The target is a maltose acetyltransferase domain-containing protein from Corynebacterium macginleyi: MDEQKPHDLQRYGTWERMTGGQWHLPGMGDIDKEHQRTFGLIGQFNDLHNTDKGQAQAILREILPEESHVPGAHAPLNMEYGCNIVCGEDVFINFGSSILAQAKVTFGDRVLIGPNCSFITVSHPVNDHAMCECGWEIAHSITVGRNTWGGAAN

The starting design is a 66-residue minibinder: MRIYIYIQSDYDVDVTFDRNDDDSLTATVTDSDGDSESKVLDEDDDGNYYATFSNGTEVFMILTNQ

Predicted complex (target, then binder):
Amino acid sequence: MDEQKPHDLQRYGTWERMTGGQWHLPGMGDIDKEHQRTFGLIGQFNDLHNTDKGQAQAILREILPEESHVPGAHAPLNMEYGCNIVCGEDVFINFGSSILAQAKVTFGDRVLIGPNCSFITVSHPVNDHAMCECGWEIAHSITVGRNTWGGAAN
Amino acid sequence: MRIYIYIQSDYDVDVTFDRNDDDSLTATVTDSDGDSESKVLDEDDDGNYYATFSNGTEVFMILTNQ
């Protein structure tokens, strides 16, 4: 049943479906382009963070969309689709965290993300084994309200 | 503190998390028509949070101290 995927990728593998909360198939077009872009850049961030913090921050700026502030961060980080991640003012993301932004992930002002946190927008079908085997995905936006994840003093 | 958030829904939804004054968490599920449902997430005995919403959306969250 795998022969539906190439045909379905033209129809169902679009950026607009993925970011718009619709069932989609990954691996093509802008989905693939933005996935590769973020993986390359976050790899550079992780390599440079401990030896060139200024350049590492510049890489985060390049990953994130214009409307986002640049968070403070400790490497390593895992990111997918960084252009869909929006941070408010004074956000901090500690080491080992993963942000999979097939749909938008928004962190409000002063959100503090501790070590090894995972924000996963993407899921697979639960009630349709055929869809799951064909690789269908859906993504749901996550918003973390400002001050929601206060630090250890909380 | 470690945070792991997982959302399962067959529908286009946005999920917003807000911390309440008593340190509990409220999750709000908003569908594409703008209709929303909010729940305070209940902690189970293992420290996990789980809620099921009327449209079938499931929200799973783990908050642990590390």

The site centres on two target strands. The binder's first strand makes backbone hydrogen bonds with the target's Ser118 and Ile120, and its second with Ser141, Thr143 and Gly145. The target's Phe119, Ile142 and Trp149 offer hydrophobic surface, while its Gly21, Trp23 and His140 meet the binder's connecting loop. Every structure and effect described here comes from prediction, not measurement.

Each mutant is compared with the reference, the best design so far.

## Phe17Leu

The binder's Phe17, on the second strand, rests against the target's Ile142. Can leucine stand in for it? Predicted affinity is about the same, so the reference stays. Leu17 keeps the backbone bonds to the target's Thr143 and Gly145 and touches Trp149 instead of Ile142, perhaps an even hydrophobic trade.

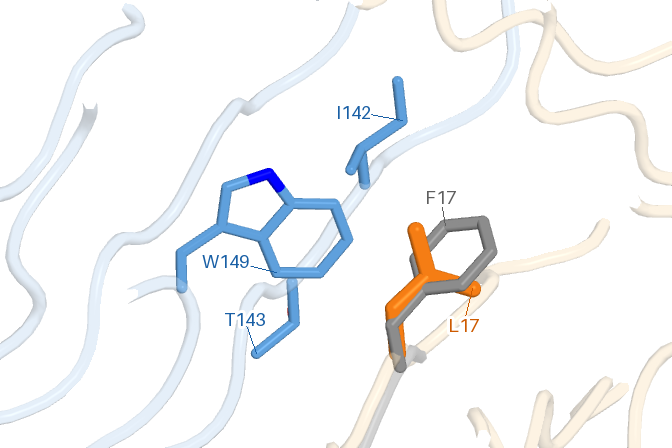
Phe17Leu beside Ile142, Thr143 and Trp149, with the old side chain gray, the new one orange and target residues blue. Here and below, any dashes link polar atoms that lie close in one sampled model; the discussion ignores those that don't recur across predictions.

## Arg2Lys

What happens when the first strand's Arg2, which touches the target's Asn116, becomes lysine? Predicted binding holds steady, and the swap is not kept. Lys2 only grazes Asn116, suggesting that this contact matters little.

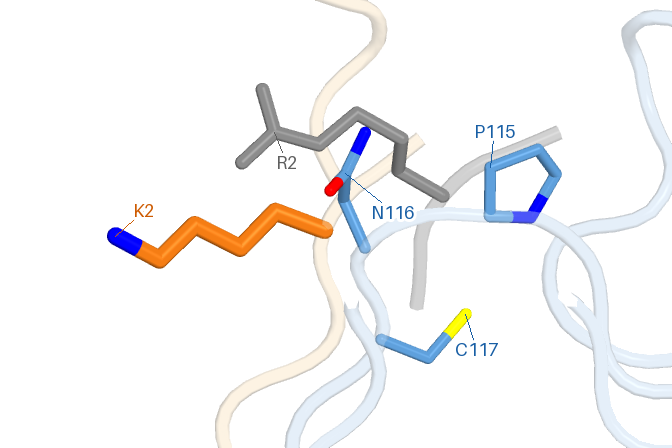
Arg2Lys near the target's Pro115, Asn116 and Cys117.

## Leu25Ala

Leu25, on the binder's third strand, touches the target's Trp149. What does trimming it to alanine do? Predicted affinity rises, and this mutant becomes the reference. Ala25 still reaches Trp149, while the binder's Ile3 and Ile5 gain contacts with the target's Gly150 and Ile142, respectively. The smaller side chain may let its neighbours settle closer.

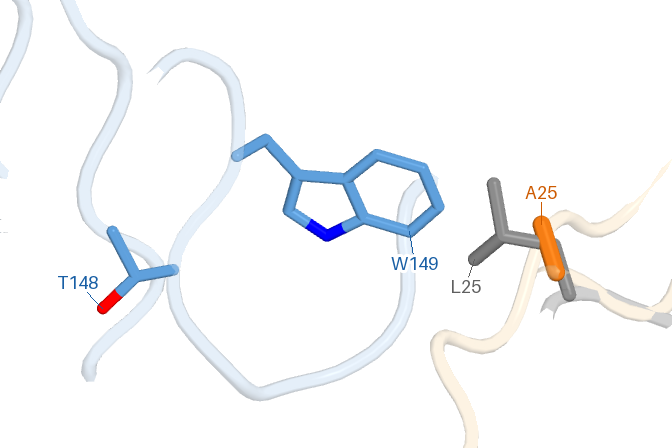
Leu25Ala with the target's Thr148 and Trp149.

## Ile3Met

The first strand's Ile3 now lies against the target's Trp149 and Gly150. How does methionine compare? The mutant is predicted to bind more tightly and takes over as the reference. Met3 keeps those contacts and adds the target's Cys117 and Phe119, plus a backbone bond to Asn116. Its flexible, unbranched chain probably follows this surface more closely.

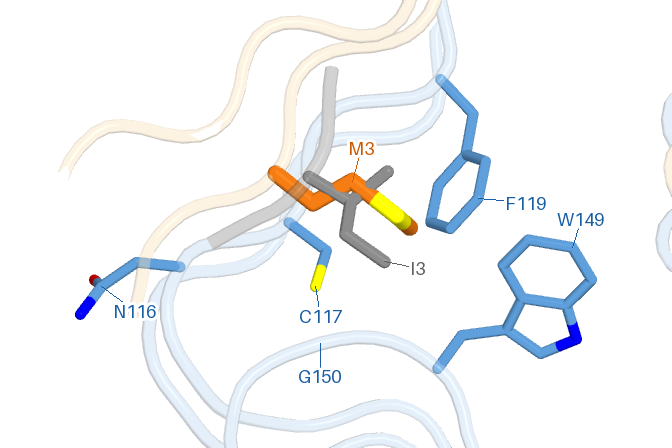
Ile3Met among the target's Asn116, Cys117, Phe119, Trp149 and Gly150.

## Phe17Glu

Can glutamate replace the binder's Phe17, which now touches the target's Ile142 and Trp149? Predicted affinity falls sharply, and Phe17 stays. The mutant cannot be placed reliably on the target, so its contacts are unknown. Since leucine is tolerated here, the likely problem is burying a charge among hydrophobic side chains.

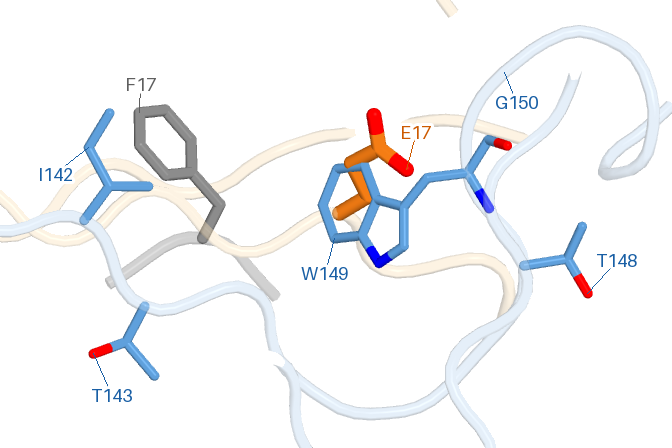
Phe17Glu laid onto the reference pose, near the target's Ile142 and Trp149.

## Asp14Thr and Thr16Glu

On the second strand, Asp14 hydrogen-bonds to the target's Ser141, and Thr16 touches its Thr143. What if they become threonine and glutamate? The mutant is expected to be a much weaker binder and is set aside. No dependable binding arrangement emerges. Moving the negative charge along the strand may disturb the pairing, but either swap could be responsible.

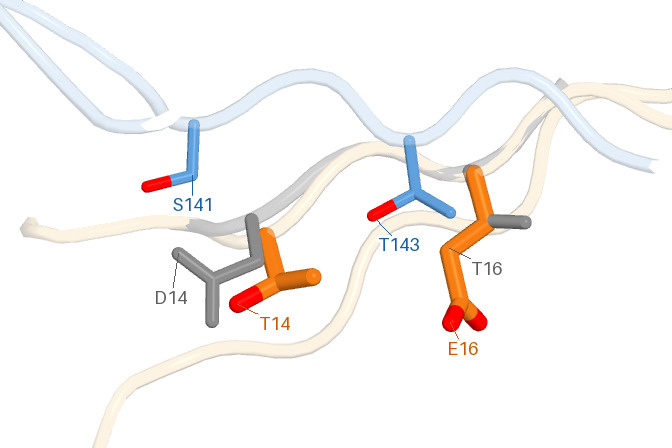
Asp14Thr and Thr16Glu overlaid on the reference pose, with the target's Ser141 and Thr143.

## Gln8Ser

Gln8 ends the binder's first strand and touches the target's Val126. Would serine serve there? Predicted affinity decreases, so glutamine remains. Ser8 makes no lasting contact with the target, probably because it is too short. The binder's Met3 also loses its backbone bond to the target's Asn116.

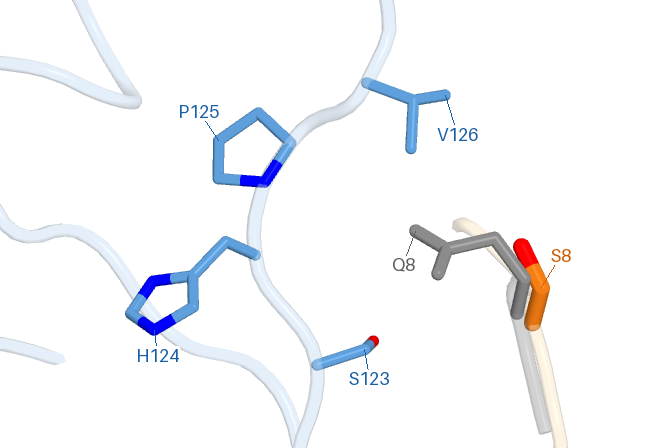
Gln8Ser beside target residues Ser123 to Val126.

## Met3Tyr

The binder's Met3 sits among the target's Cys117, Phe119, Trp149 and Gly150. How does tyrosine fare in that space? The swap is predicted to diminish binding greatly and is dropped. Of those partners, Tyr3 keeps only Trp149, and the backbone bond to the target's Asn116 disappears. The binder's Phe17 also loses touch with Trp149, suggesting that the rigid ring displaces its neighbours.

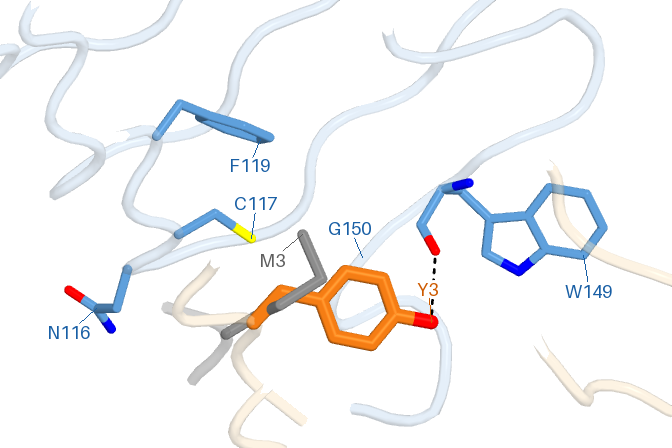
Met3Tyr with the target's Cys117, Phe119, Trp149 and Gly150.

## Met1Leu and Tyr11Gly

The binder's terminal Met1 touches the target's Gly150, and its loop residue Tyr11 bonds through the backbone to the target's His140. What do leucine and glycine do in their places? Predicted affinity falls steeply, leaving the reference unchanged. The modelled complex is too uncertain to read. Glycine might loosen the loop, though neither swap is tested alone.

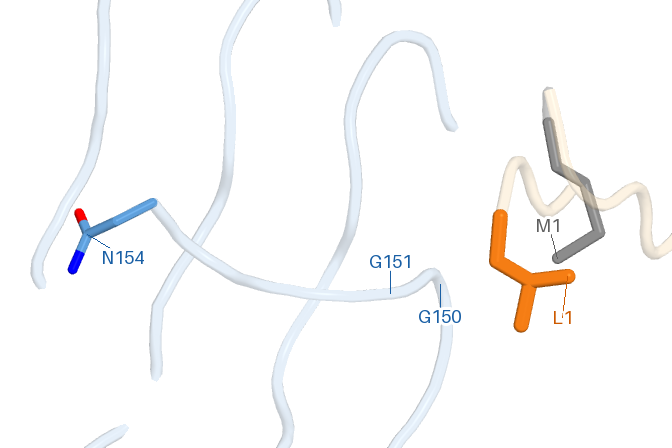
Met1Leu near the target's Gly150, Gly151 and Asn154.

## Met3Phe

Can phenylalanine take over from the binder's Met3 against the target's Cys117, Phe119, Trp149 and Gly150? This mutant is predicted to bind more weakly, so Met3 stays. Phe3 loses the Phe119 contact and the backbone bond to the target's Asn116. A ring seems to fit less well than a flexible chain, and tyrosine's hydroxyl may explain its larger penalty.

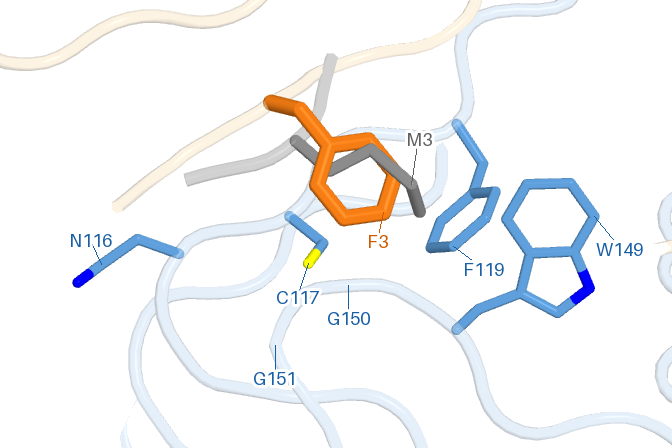
Met3Phe among the target's Asn116, Cys117, Phe119 and Trp149.

## Asp14Tyr

What if the binder's Asp14, hydrogen-bonded to the target's Ser141, becomes tyrosine? Predicted affinity decreases sharply, and the swap is discarded. There is no trustworthy structure to inspect, but a bulky, neutral ring is plausibly a poor substitute for a compact acid at this polar spot.

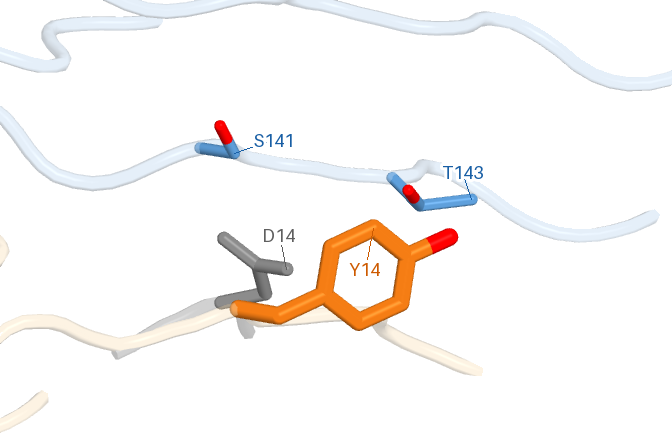
Asp14Tyr superimposed on the reference pose, beside the target's Ser141 and Thr143.

## Ser9His and Asp14His

The binder's loop residue Ser9 contacts the target's His140, while Asp14 bonds to the target's Ser141. What comes of making both histidine? The mutant is expected to be a weaker binder and is not kept. Yet His9 preserves serine's contacts, and His14 bonds to the target's Ser141 and Thr143 while touching Ile142. The binder's Met3 does lose its bond to the target's Asn116, but the local contacts do not explain the decline.

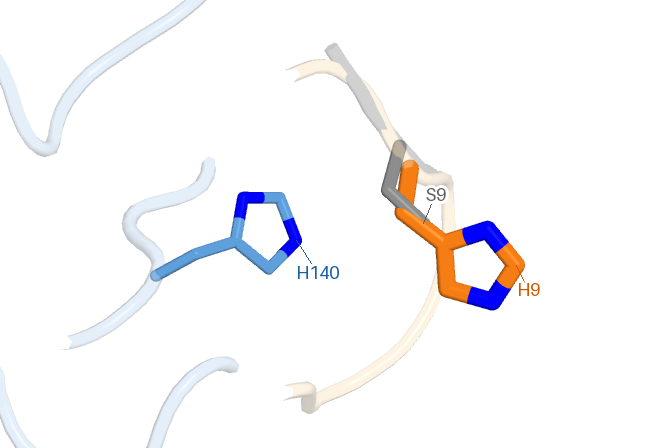
Ser9His next to the target's His140.

## Arg19Tyr

The second strand's Arg19 hydrogen-bonds to the target's Asn147 and Thr148 and touches Trp149. How does tyrosine compare? Predicted affinity falls, and arginine stays. Tyr19 leans on Asn147 and Trp149 but makes neither hydrogen bond, so its packing apparently fails to repay the lost polar contacts.

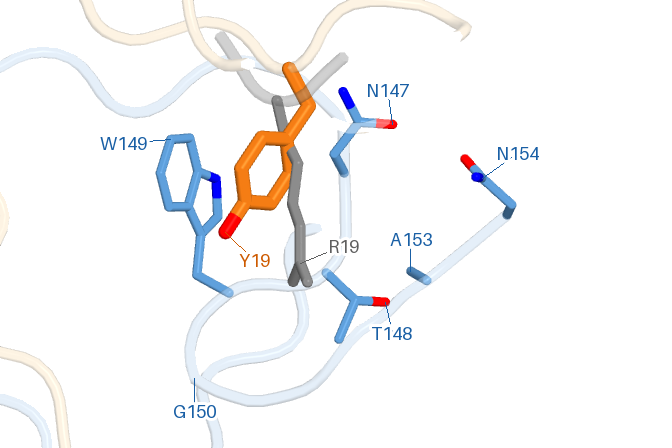
Arg19Tyr with the target's Asn147, Thr148 and Trp149.

## Leu63Phe

Leu63, on the binder's seventh strand, has no consistent target contact in the reference. Does phenylalanine change anything? The swap is predicted to boost binding and joins the reference. Phe63 reaches the target's Gly151, and the binder's Ile5 picks up the target's Trp149. Glycine leaves its backbone exposed, which likely gives the larger ring a surface to rest on.

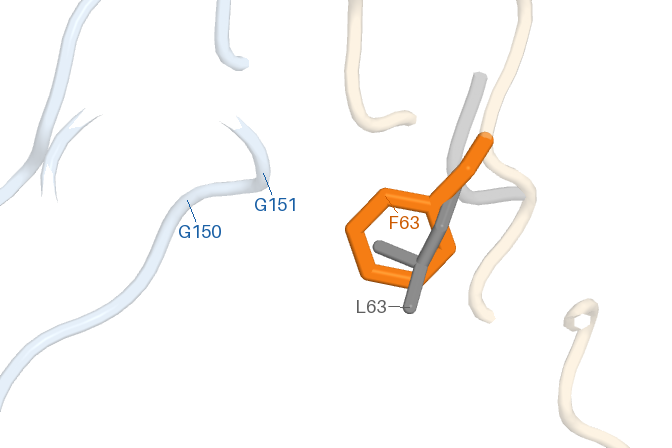
Leu63Phe beside the target's Gly150 and Gly151.

## Asp12Pro and Tyr49Lys

The binder's loop residue Asp12 touches the target's Gly21, while Tyr49, on the sixth strand, has no regular target partner. What happens with proline and lysine, respectively? Predicted affinity increases, and both swaps enter the reference. Pro12 still touches Gly21, and Lys49 stays out of steady contact. The binder's Asp10 gains a backbone bond to the target's Trp23, and Ile5 trades the target's Trp149 for Ile142. Proline may stiffen the loop usefully, but the two effects cannot be separated.

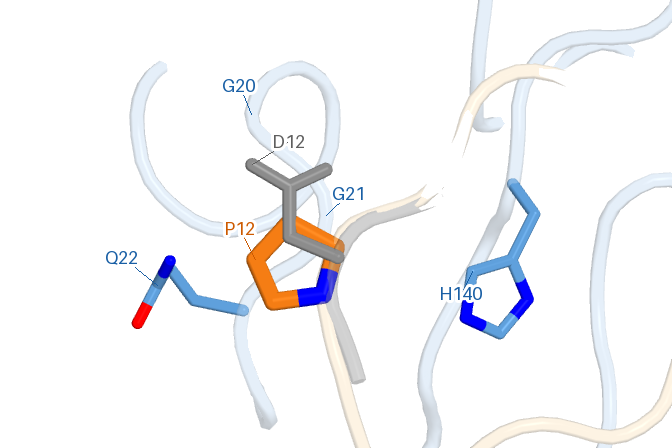
Asp12Pro near the target's Gly20, Gly21, Gln22 and His140.

## Asp10Asn

In the same loop, Asp10 lies against the target's Trp23 and bonds to it through the backbone. Does neutral asparagine behave differently? Predicted affinity is essentially unchanged, so Asp10 remains. Asn10 makes the same contacts, suggesting that the charge contributes little.

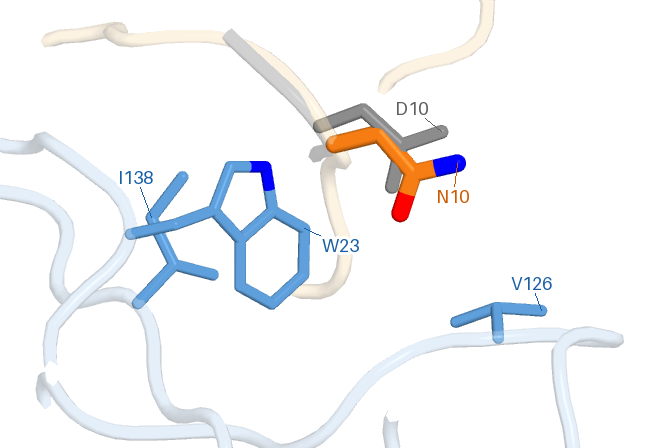
Asp10Asn with the target's Trp23, Val126 and Ile138.

## What this target wants

The best design overall is: MRMYIYIQSDYPVDVTFDRNDDDSATATVTDSDGDSESKVLDEDDDGNKYATFSNGTEVFMIFTNQ

It carries Ile3Met, Asp12Pro, Leu25Ala, Tyr49Lys and Leu63Phe, and is predicted to bind far more tightly than the start, with a confidently modelled interface.

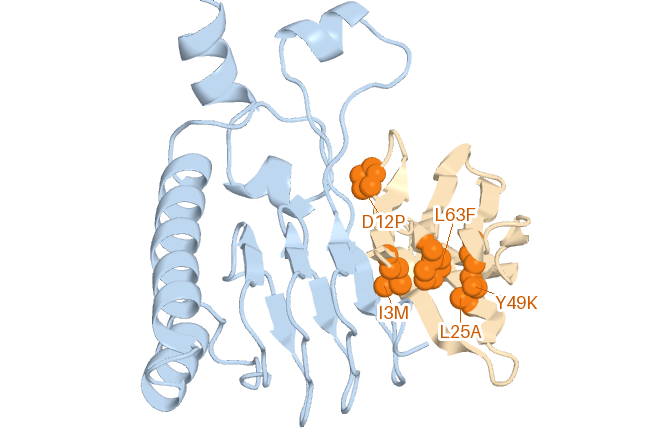
The final complex, with the target pale blue, the binder pale orange and side chains that differ from the start as orange spheres.

The predictions favor a binder that pairs with both target strands through the backbone at positions 3, 5, 15 and 17, and fits hydrophobic side chains around the target's Phe119, Ile142 and Trp149. They prefer flexible methionine at binder position 3, a hydrophobic residue at 17, small alanine at 25 and phenylalanine at 63.

Among the binder's polar positions, they favor glutamine's reach at 8, aspartate at 14 and arginine's hydrogen bonding at 19. Pro12 and Lys49 are supported only as a pair, while positions 2 and 10 accept conservative swaps.

The predictions argue against aromatic rings at 3, tyrosine at 14 or 19, serine at 8 and an acid at 17. Fit appears to matter more than bulk, and extra contacts alone do not guarantee higher predicted affinity.